The target is a YtkA-like domain-containing protein from Desulfobulbaceae.

Target sequence: MKRTLITSAILALLSLPAAAPAQSANDHSGHAMDHGSMAMNPAKTIMLGEQTVEGIKGMAHLNDVGAMMAQMGQKENYHFMIMFSDVKTGAAIEQGTVAVKIIDPKTSQPGEAIALMGMGNHFGADIVLPAKGEYHFQVGSKLSDGTKRQFTFHYTVQ

Starting binder sequence: MSERNKKILEMFLEIRRKFKEFFEKNDLSEEDEEKIREIALSFIKQKIIRELQTDEEYEKRERDLFKN

Folding the sequences together gives this model.
């Protein structure tokens, strides 16, 4: 069986005008209103820290997207992201293959590897942290220099 | 158009519509909208790649990234 990856063509579809006018159409009267409502934080950022491995710094965070994704009927509740930089030059490493395994606190076993998608200067994917406890993230990488590196992070769900 | 590509297009349009409705129903700051647009793009790309990924591609990634 053969399969075709359509990544580049699909990314271009998100630039279509239909995505542009998200903010101004909510008022049926056509008036723009300034209001002091509390800002919702639908993607709260949680910093996981950084780790340097063989000359490459990996910096990771989560975004808590659970409330937003639940409105869309999706089970994913966090977005995991990692950025890589060369310690000597400070340059971002934007090319490579990256994946994460999540060690569930209930089983202490790693799950399946989840591919992290390249998104400009970072790699990310949506994940499911379904219960309270301390999760460990094993990040496997093979970046543009062809060297394998593993990075580890953790996060405790309240 | 193949049935698989048609399903992928329909999935993309549905996800895009849901995010558009979310933006329309929620009064978000420009900063929060930009962050969520990035997450939406990542989510769509992730779903599409999961639909297309073969078992061989998964096993190769496992060997290449997590095994010596």
């Amino acid at each position: 069986m053969k399969r075709t990856l359509i990544t580049s063509a699909i990314l271009a579809l998100l630039s279509l005008p239909a995505a542009a006018p998200a903010q101004s159409a909510n008022d049926h009267s056509g008036h723009a209103m300034d209001h002091g409502s509390m800002a919702m934080n639908p993607a709260k950022t949680i910093m996981l820290g950084e780790q340097t491995v063989e000359g490459i710094k990996g910096m990771a965070h989560l975004n808590d997207v659970g409330a937003m994704m639940a409105q869309m009927g999706q089970k994913e509740n966090y977005h995991f992201m990692i950025m890589f930089s060369d310690v000597k030059t400070g340059a971002a490493i934007e090319q490579g293959t990256v994946a994460v395994k999540i060690i569930d606190p209930k089983t202490s076993q790693p799950g399946e590897a989840i591919a992290l998608m390249g998104m400009g200067n970072h790699f990310g994917a949506d994940i499911v942290l379904p219960a309270k406890g301390e999760y460990h993230f094993q990040v496997g990488s093979k970046l543009s220099d062809g060297t394998k590196r593993q990075f580890t992070f953790h996060y405790t769900v309240q | 158009m193949s049935e698989r590509n048609k399903k992928i297009l329909e999935m993309f349009l549905e996800i895009r519509r849901k995010f558009k409705e979310f933006f329309e129903k929620n009064d978000l700051s420009e900063e929060d909208e930009e962050k969520i647009r990035e997450i939406a793009l990542s989510f769509i790309k992730q779903k599409i790649i999961r639909e297309l990924q073969t078992d061989e591609e998964y096993e190769k990634r496992e060997r290449d990234l997590f095994k010596n």

All structures and binding effects described here are computed, not measured.

## Design 1

The binder gets aspartate in place of Glu33, lysine in place of Arg37, leucine in place of Gln53 and asparagine in place of Arg63. The modeled complex suggests essentially unchanged binding, so the starting sequence stays. Positions 33 and 37, in helix 2, keep their charges and give up only glancing contacts, while loop position 53 has no steady partner. Position 63 loses a backbone hydrogen bond to target Lys148 at no evident net cost.

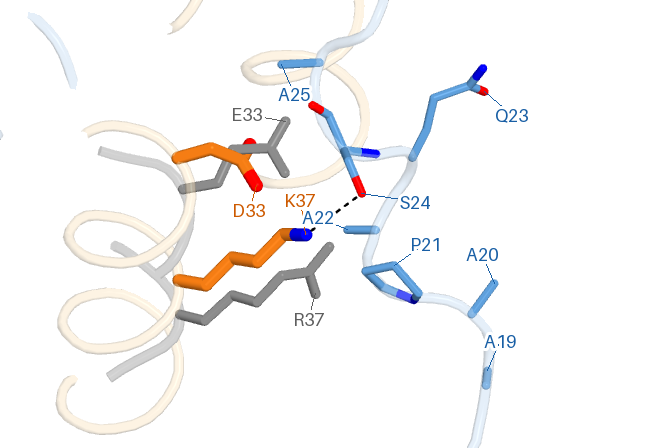
Lys37 and Asp33 with target Ala19 through Ala25; old side chains are gray, new ones orange and target residues blue. These views use one predicted model apiece and draw its polar contacts as dashes; the text counts only contacts that most of the models share.

## Design 2

With valine in place of Phe43 and phenylalanine in place of Leu65, predicted affinity falls far below the start. In helix 2, Phe43 spans target Met69, Gln74, Glu76 and Asp126, whereas valine reaches only Met69. In helix 3, the new ring loses leucine's contacts with target Val98, Ala99 and Gly140. One side chain may be too small and the other too bulky.

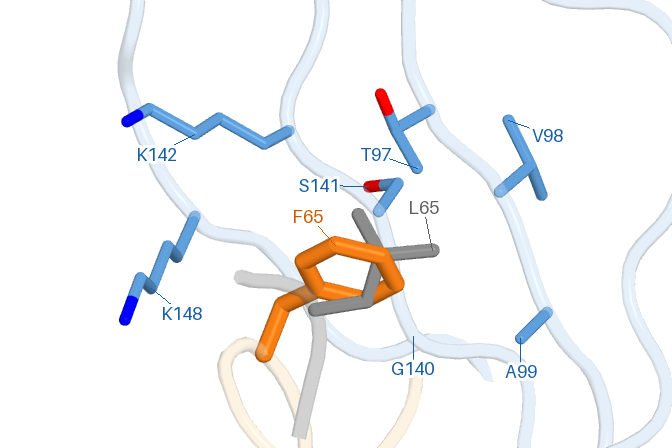
Phenylalanine in place of Leu65, with target Thr97, Ser141 and Lys142.

## Design 3

The sequence with leucines in place of Lys35 and Arg37, aspartate in place of Arg61 and arginine in place of Lys67 is predicted to bind far more loosely than the start. The binder shifts, and hydrogen bonds from position 35 to target Ala43 and from 67 to target Lys148 disappear. Asp61 seems too short and polar to lie across target Thr97 and Ala115 as arginine does.

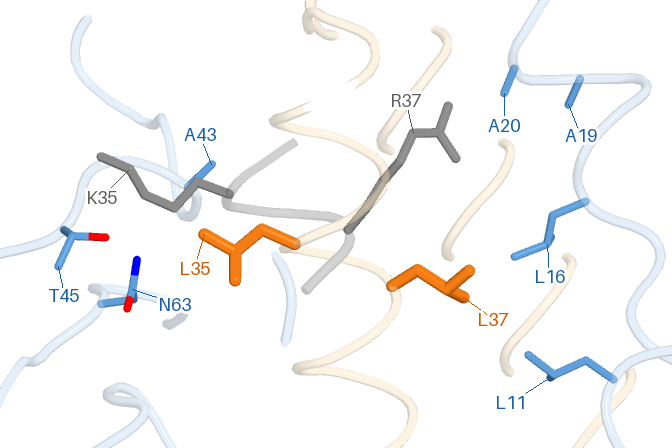
Leucines in place of Lys35 and Arg37, with target Ala20 and Ala43.

## Design 4

Isoleucine in place of Gln46 and phenylalanine in place of Ile48, both in helix 2, are expected to make a weaker binder than the start. Isoleucine cannot reproduce glutamine's hydrogen bond to the backbone of target Asp126. Phe48 adds target Ile6 to the existing Ile10 contact, but the extra hydrophobic surface apparently does not compensate.

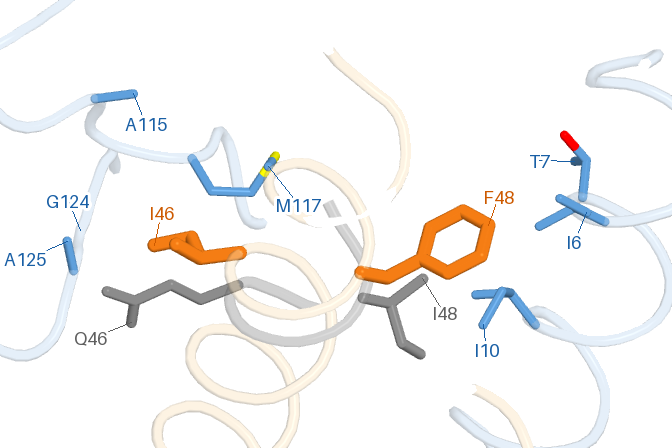
The new Ile46 and Phe48, with target Ile6, Ile10, Met117 and Ala125.

## Design 5

As a result of histidine in place of Phe19 and leucine in place of Lys45, computed affinity decreases from the start. The more polar ring in helix 1 keeps target Met72 but loses Met68. Leu45 finds target Ile10 and Leu14, yet surrenders Met119 and the hydrogen bond to the Gly118 backbone. Either mutation could explain why the binder also moves.

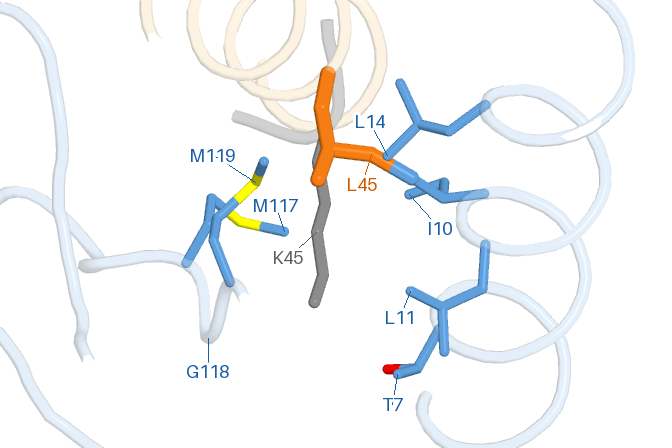
Leucine in place of Lys45, with target Ile10, Leu14, Met117 and Gly118.

## Design 6

The model suggests that glutamate in place of Arg50 and alanine in place of Leu65 tighten binding, making this the best design so far. Arg50 only grazes the target, and Glu50 has no steady contact. Ala65 gives up most of leucine's packing but sits against target Gly140 and forms a main-chain hydrogen bond with Ser141. A small side chain probably lets the backbone approach that strand, though the mutations' effects cannot be separated. Both carry forward.

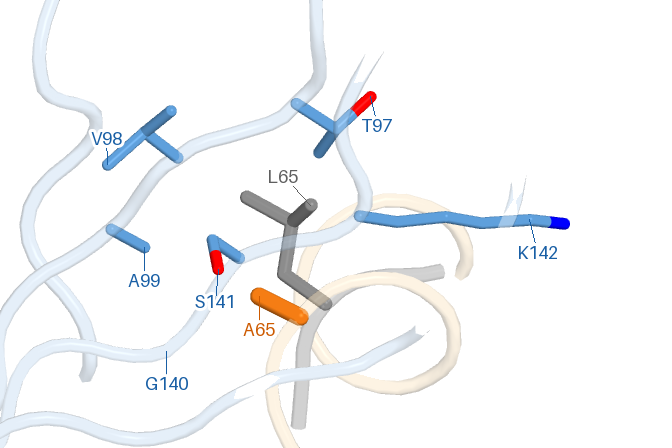
Alanine in place of Leu65, with target Gly140 and Ser141.

## Design 7

With arginine in place of Ser29 and glutamine in place of Phe66, predicted affinity falls far below the best design so far, and the binder cannot be placed reliably. Loop residue Ser29 has no steady partner, whereas Phe66 lies across target Ala99, Val100, Lys101, Ala113 and Gly140. Losing that broad aromatic surface is the likelier cause.

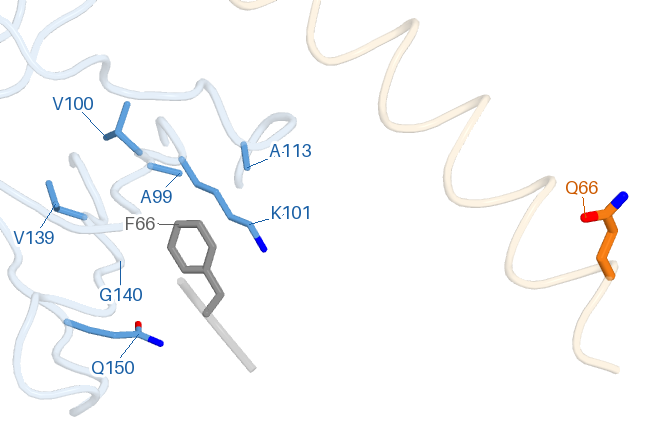
Glutamine in place of Phe66, overlaid on the earlier pose, with target Ala99, Lys101 and Ala113.

## Design 8

The sequence with leucine in place of Lys18 and tryptophan in place of Asn26 is predicted to bind much more loosely than the best design so far. Position 18 still touches target Met72, while loop position 26 trades target Met33 for Ser37 and Met40. The binder shifts, and its Phe22 leaves target Met72, perhaps to accommodate the bulky indole.

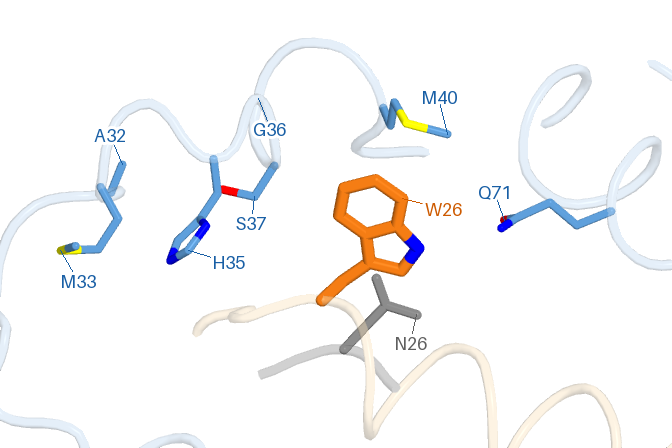
Tryptophan in place of Asn26, with target Met33, Ser37 and Met40.

## Design 9

Glutamate in place of Asp64 and leucine in place of Ala65 are expected to give a binder about as good as the best design so far, which stays. Position 64 exchanges a salt bridge with target Lys142 for a backbone hydrogen bond to Lys148. Leu65 recovers its broad packing but loses the bond to target Ser141. These look like comparable ways of holding the same strands.

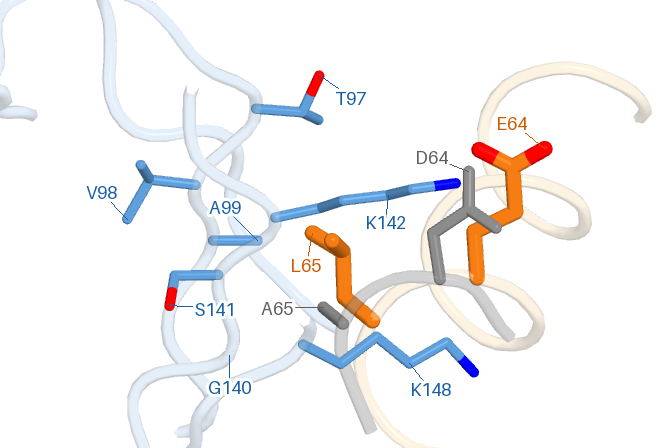
The new Glu64 and Leu65, with target Thr97, Lys142 and Lys148.

## Design 10

Here we have phenylalanine in place of Leu28, arginine in place of Ile44, lysine in place of Ala65 and aspartate in place of Asn68. Computed affinity decreases sharply from the best design so far, leaving no trustworthy pose. Leu28 and Asn68 are peripheral, so suspicion falls on the long, charged side chains introduced where Ile44 meets target Leu14 and Ala65 meets target Gly140.

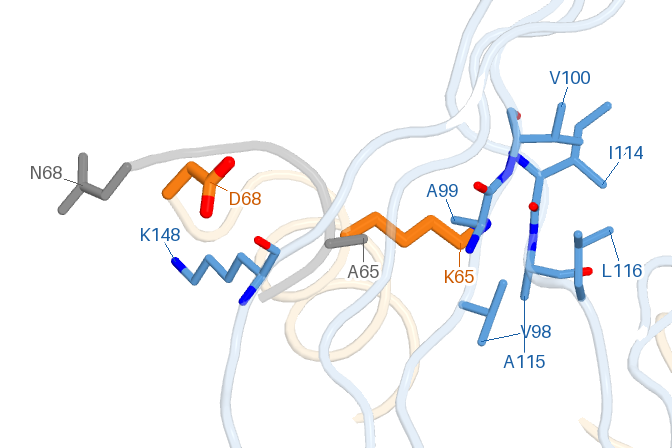
The new Lys65 and Asp68, overlaid on the earlier pose, with target Ala99, Ala115 and Lys148.

## Design 11

This design has asparagine in place of Leu28, alanine in place of Lys35, tryptophan in place of Arg37 and valine in place of Ile39. The model suggests much looser binding than for the best design so far. Ile39 nestles against target Asn63, Val65 and His79, but the shorter valine only skims the surface, and Ala35 loses target Ala43. In the shifted pose, Trp37 reaches target Pro17, apparently a poor exchange.

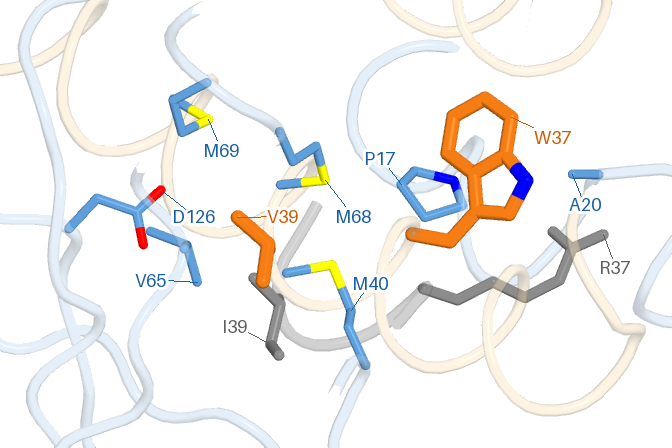
The new Val39 and Trp37, with target Pro17, Val65 and Met68.

## Design 12

With tyrosine in place of Phe12, glutamine in place of Glu24, leucine in place of Arg37 and glutamate in place of Asp64, predicted affinity falls far below the best design so far. No dependable pose emerges. Phe12, in helix 1, contacts target Ile10 and Leu13, where a hydroxyl may be unwelcome. Glu64, tolerated in design 9, is a less likely culprit.

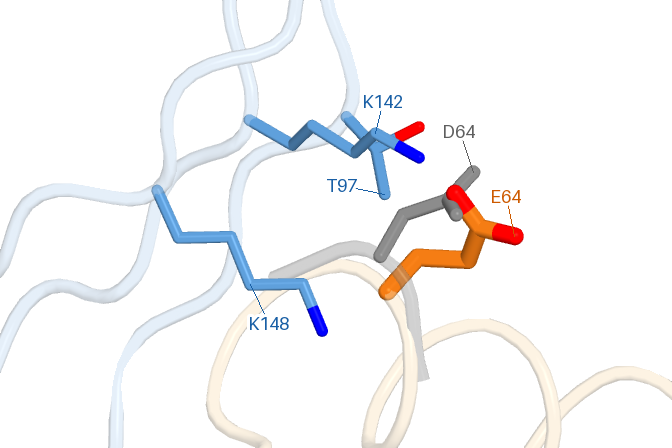
Glutamate in place of Asp64, with target Thr97, Lys142 and Lys148.

## Design 13

The sequence with threonine in place of Ile44 and lysine in place of Glu57 is predicted to bind more loosely than the best design so far. Thr44 still touches target Leu14 but offers less hydrophobic surface. Neither residue at 57 makes steady contact, so any effect of the charge reversal is probably indirect.

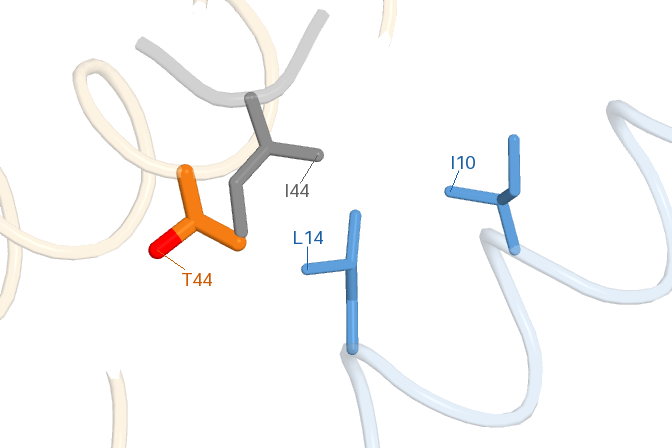
Threonine in place of Ile44, with target Ile10 and Leu14.

## Design 14

Leucine in place of Glu24, arginine in place of Glu38, alanine in place of Phe43 and serine in place of Glu62 are expected to leave the binder far weaker than the best design so far. Its placement becomes uncertain. The mutations remove the Phe43 ring, eliminate the acid paired with target Lys101 and reverse the charge beside target His122; any could contribute.

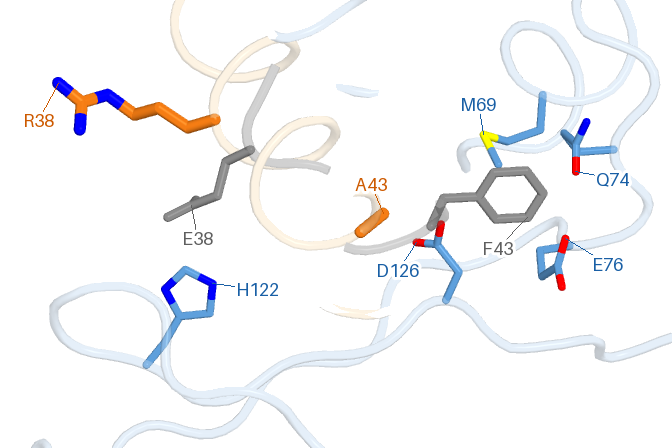
The new Ala43 and Arg38, with target Met69, His122 and Asp126.

## Design 15

As a result of tyrosine in place of Arg37 and glutamate in place of Leu52, computed affinity drops far below the best design so far. Both helix 2 positions contact the target marginally at most, before and after. The binder moves and its Phe22 loses target Met72, but the local contacts do not explain so large an effect.

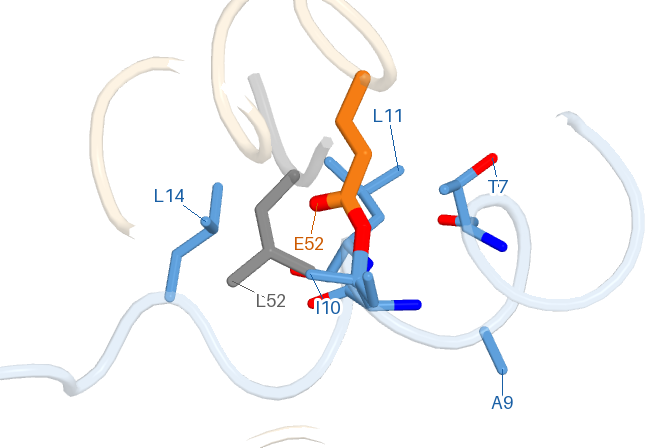
Glutamate in place of Leu52, with target Thr7 and Ile10 and the old binder overlaid on the new pose.

## Design 16

The model suggests that asparagine in place of Ile49 and aspartate in place of Glu57 tighten binding, and both join the best design so far. Asn49 keeps isoleucine's contact with target Met117. In helix 3, Asp57 forms a salt bridge with target Arg3 that the longer glutamate lacks. That pairing is a plausible source of the gain, though it is not tested alone.

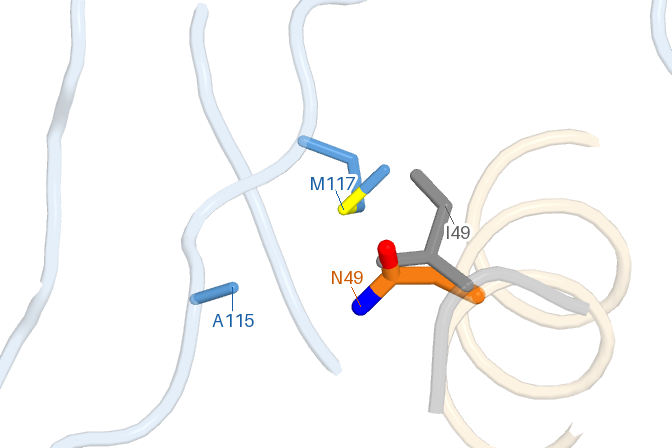
Asparagine in place of Ile49, with target Ala115 and Met117.

## Design 17

With glutamates in place of Arg37 and Phe43, methionine in place of Leu41 and tyrosine in place of Leu52, predicted affinity falls far below the best design so far. Glu43 brings a negative charge close to target Asp126, which probably repels it. Met41 loses leucine's contacts with target Leu11 and Leu14, and as the binder shifts, position 52 trades target Arg3 for Ile6.

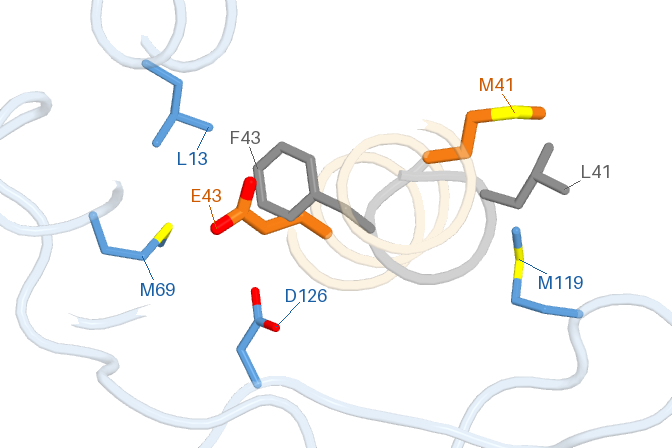
The new Glu43 and Met41, with target Met69, Met119 and Asp126 and the old binder overlaid on the new pose.

## Design 18

The sequence with leucine in place of Arg63 and threonine in place of Asp64 is predicted to bind more loosely than the best design so far. Position 63 keeps its backbone bond to target Lys148. Thr64 still touches target Thr97 and Lys142 but forms no salt bridge. Design 9 tolerates losing that bridge, so negative charge near these lysines may matter more than the particular pairing.

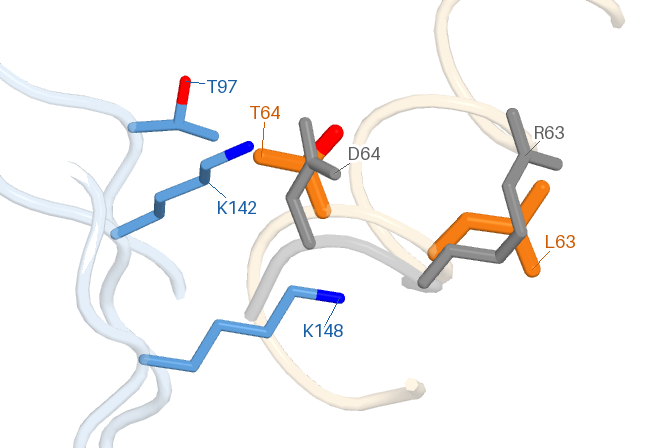
The new Thr64 and Leu63, with target Thr97, Lys142 and Lys148.

## Design 19

Asparagine in place of Ser42, methionine in place of Gln53, leucine in place of Arg61 and glutamate in place of Asp64 are expected to make a stronger binder than the best design so far, and all are kept. Where serine only brushes the target, Asn42 settles against its His79, Met119 and Gly124, hydrogen bonding to the Gly124 backbone. Leu61 covers target Ala99, Ala113 and Ala115, a suitably nonpolar patch. Glu64 trades the salt bridge for a hydrogen bond to target Thr97, and Met53 has no steady contact. The gain cannot be assigned to any single mutation.

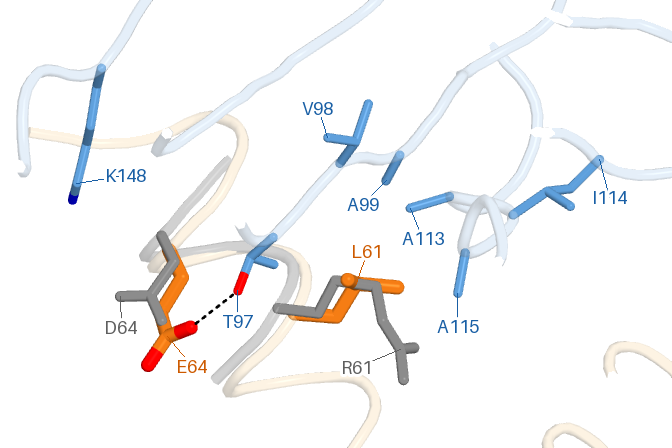
The new Leu61 and Glu64, with target Thr97, Ala99, Ala113 and Ala115.

## What the predictions favor

Design 19 is the best overall, with predicted binding far better than the start.

Final sequence: MSERNKKILEMFLEIRRKFKEFFEKNDLSEEDEEKIREIALNFIKQKINEELMTDEDYEKLEREAFKN

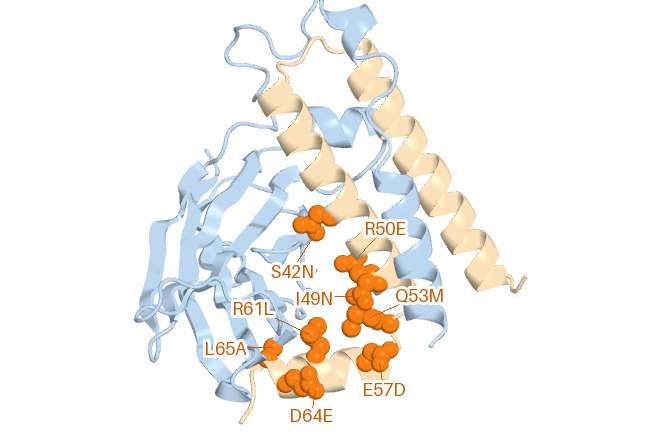
The final complex, with the target pale blue, the binder pale orange and side chains that differ from the start as orange spheres.

Because mutations always come in groups, the preferences at individual positions are inferences. The predictions favor aromatic anchors: Phe12 on the target's Ile10, Leu13 and Leu14; Phe19 and Phe22 on its Met68 and Met72; Phe43 beside its Met69; and Phe66 across its strands at Ala99 and Gly140. Aliphatic side chains at binder positions 39, 41, 44 and 61 complete the packing.

They also favor polar groups that reach the target's backbone, as binder Asn42, Lys45 and Gln46 do. Alanine at 65 permits a main-chain bond, although leucine does about as well alongside Glu64. Acids suit binder positions 57, 62 and 64, facing target Arg3, Lys101 and the Thr97–Lys142 patch, respectively.

The predictions argue against shrinking the anchors or making them polar, placing an acid at 43 or 61, and putting phenylalanine or lysine at 65. Peripheral positions deserve care too: every design that removes the positive charge at binder position 37 fares far worse, although its contacts do not show why.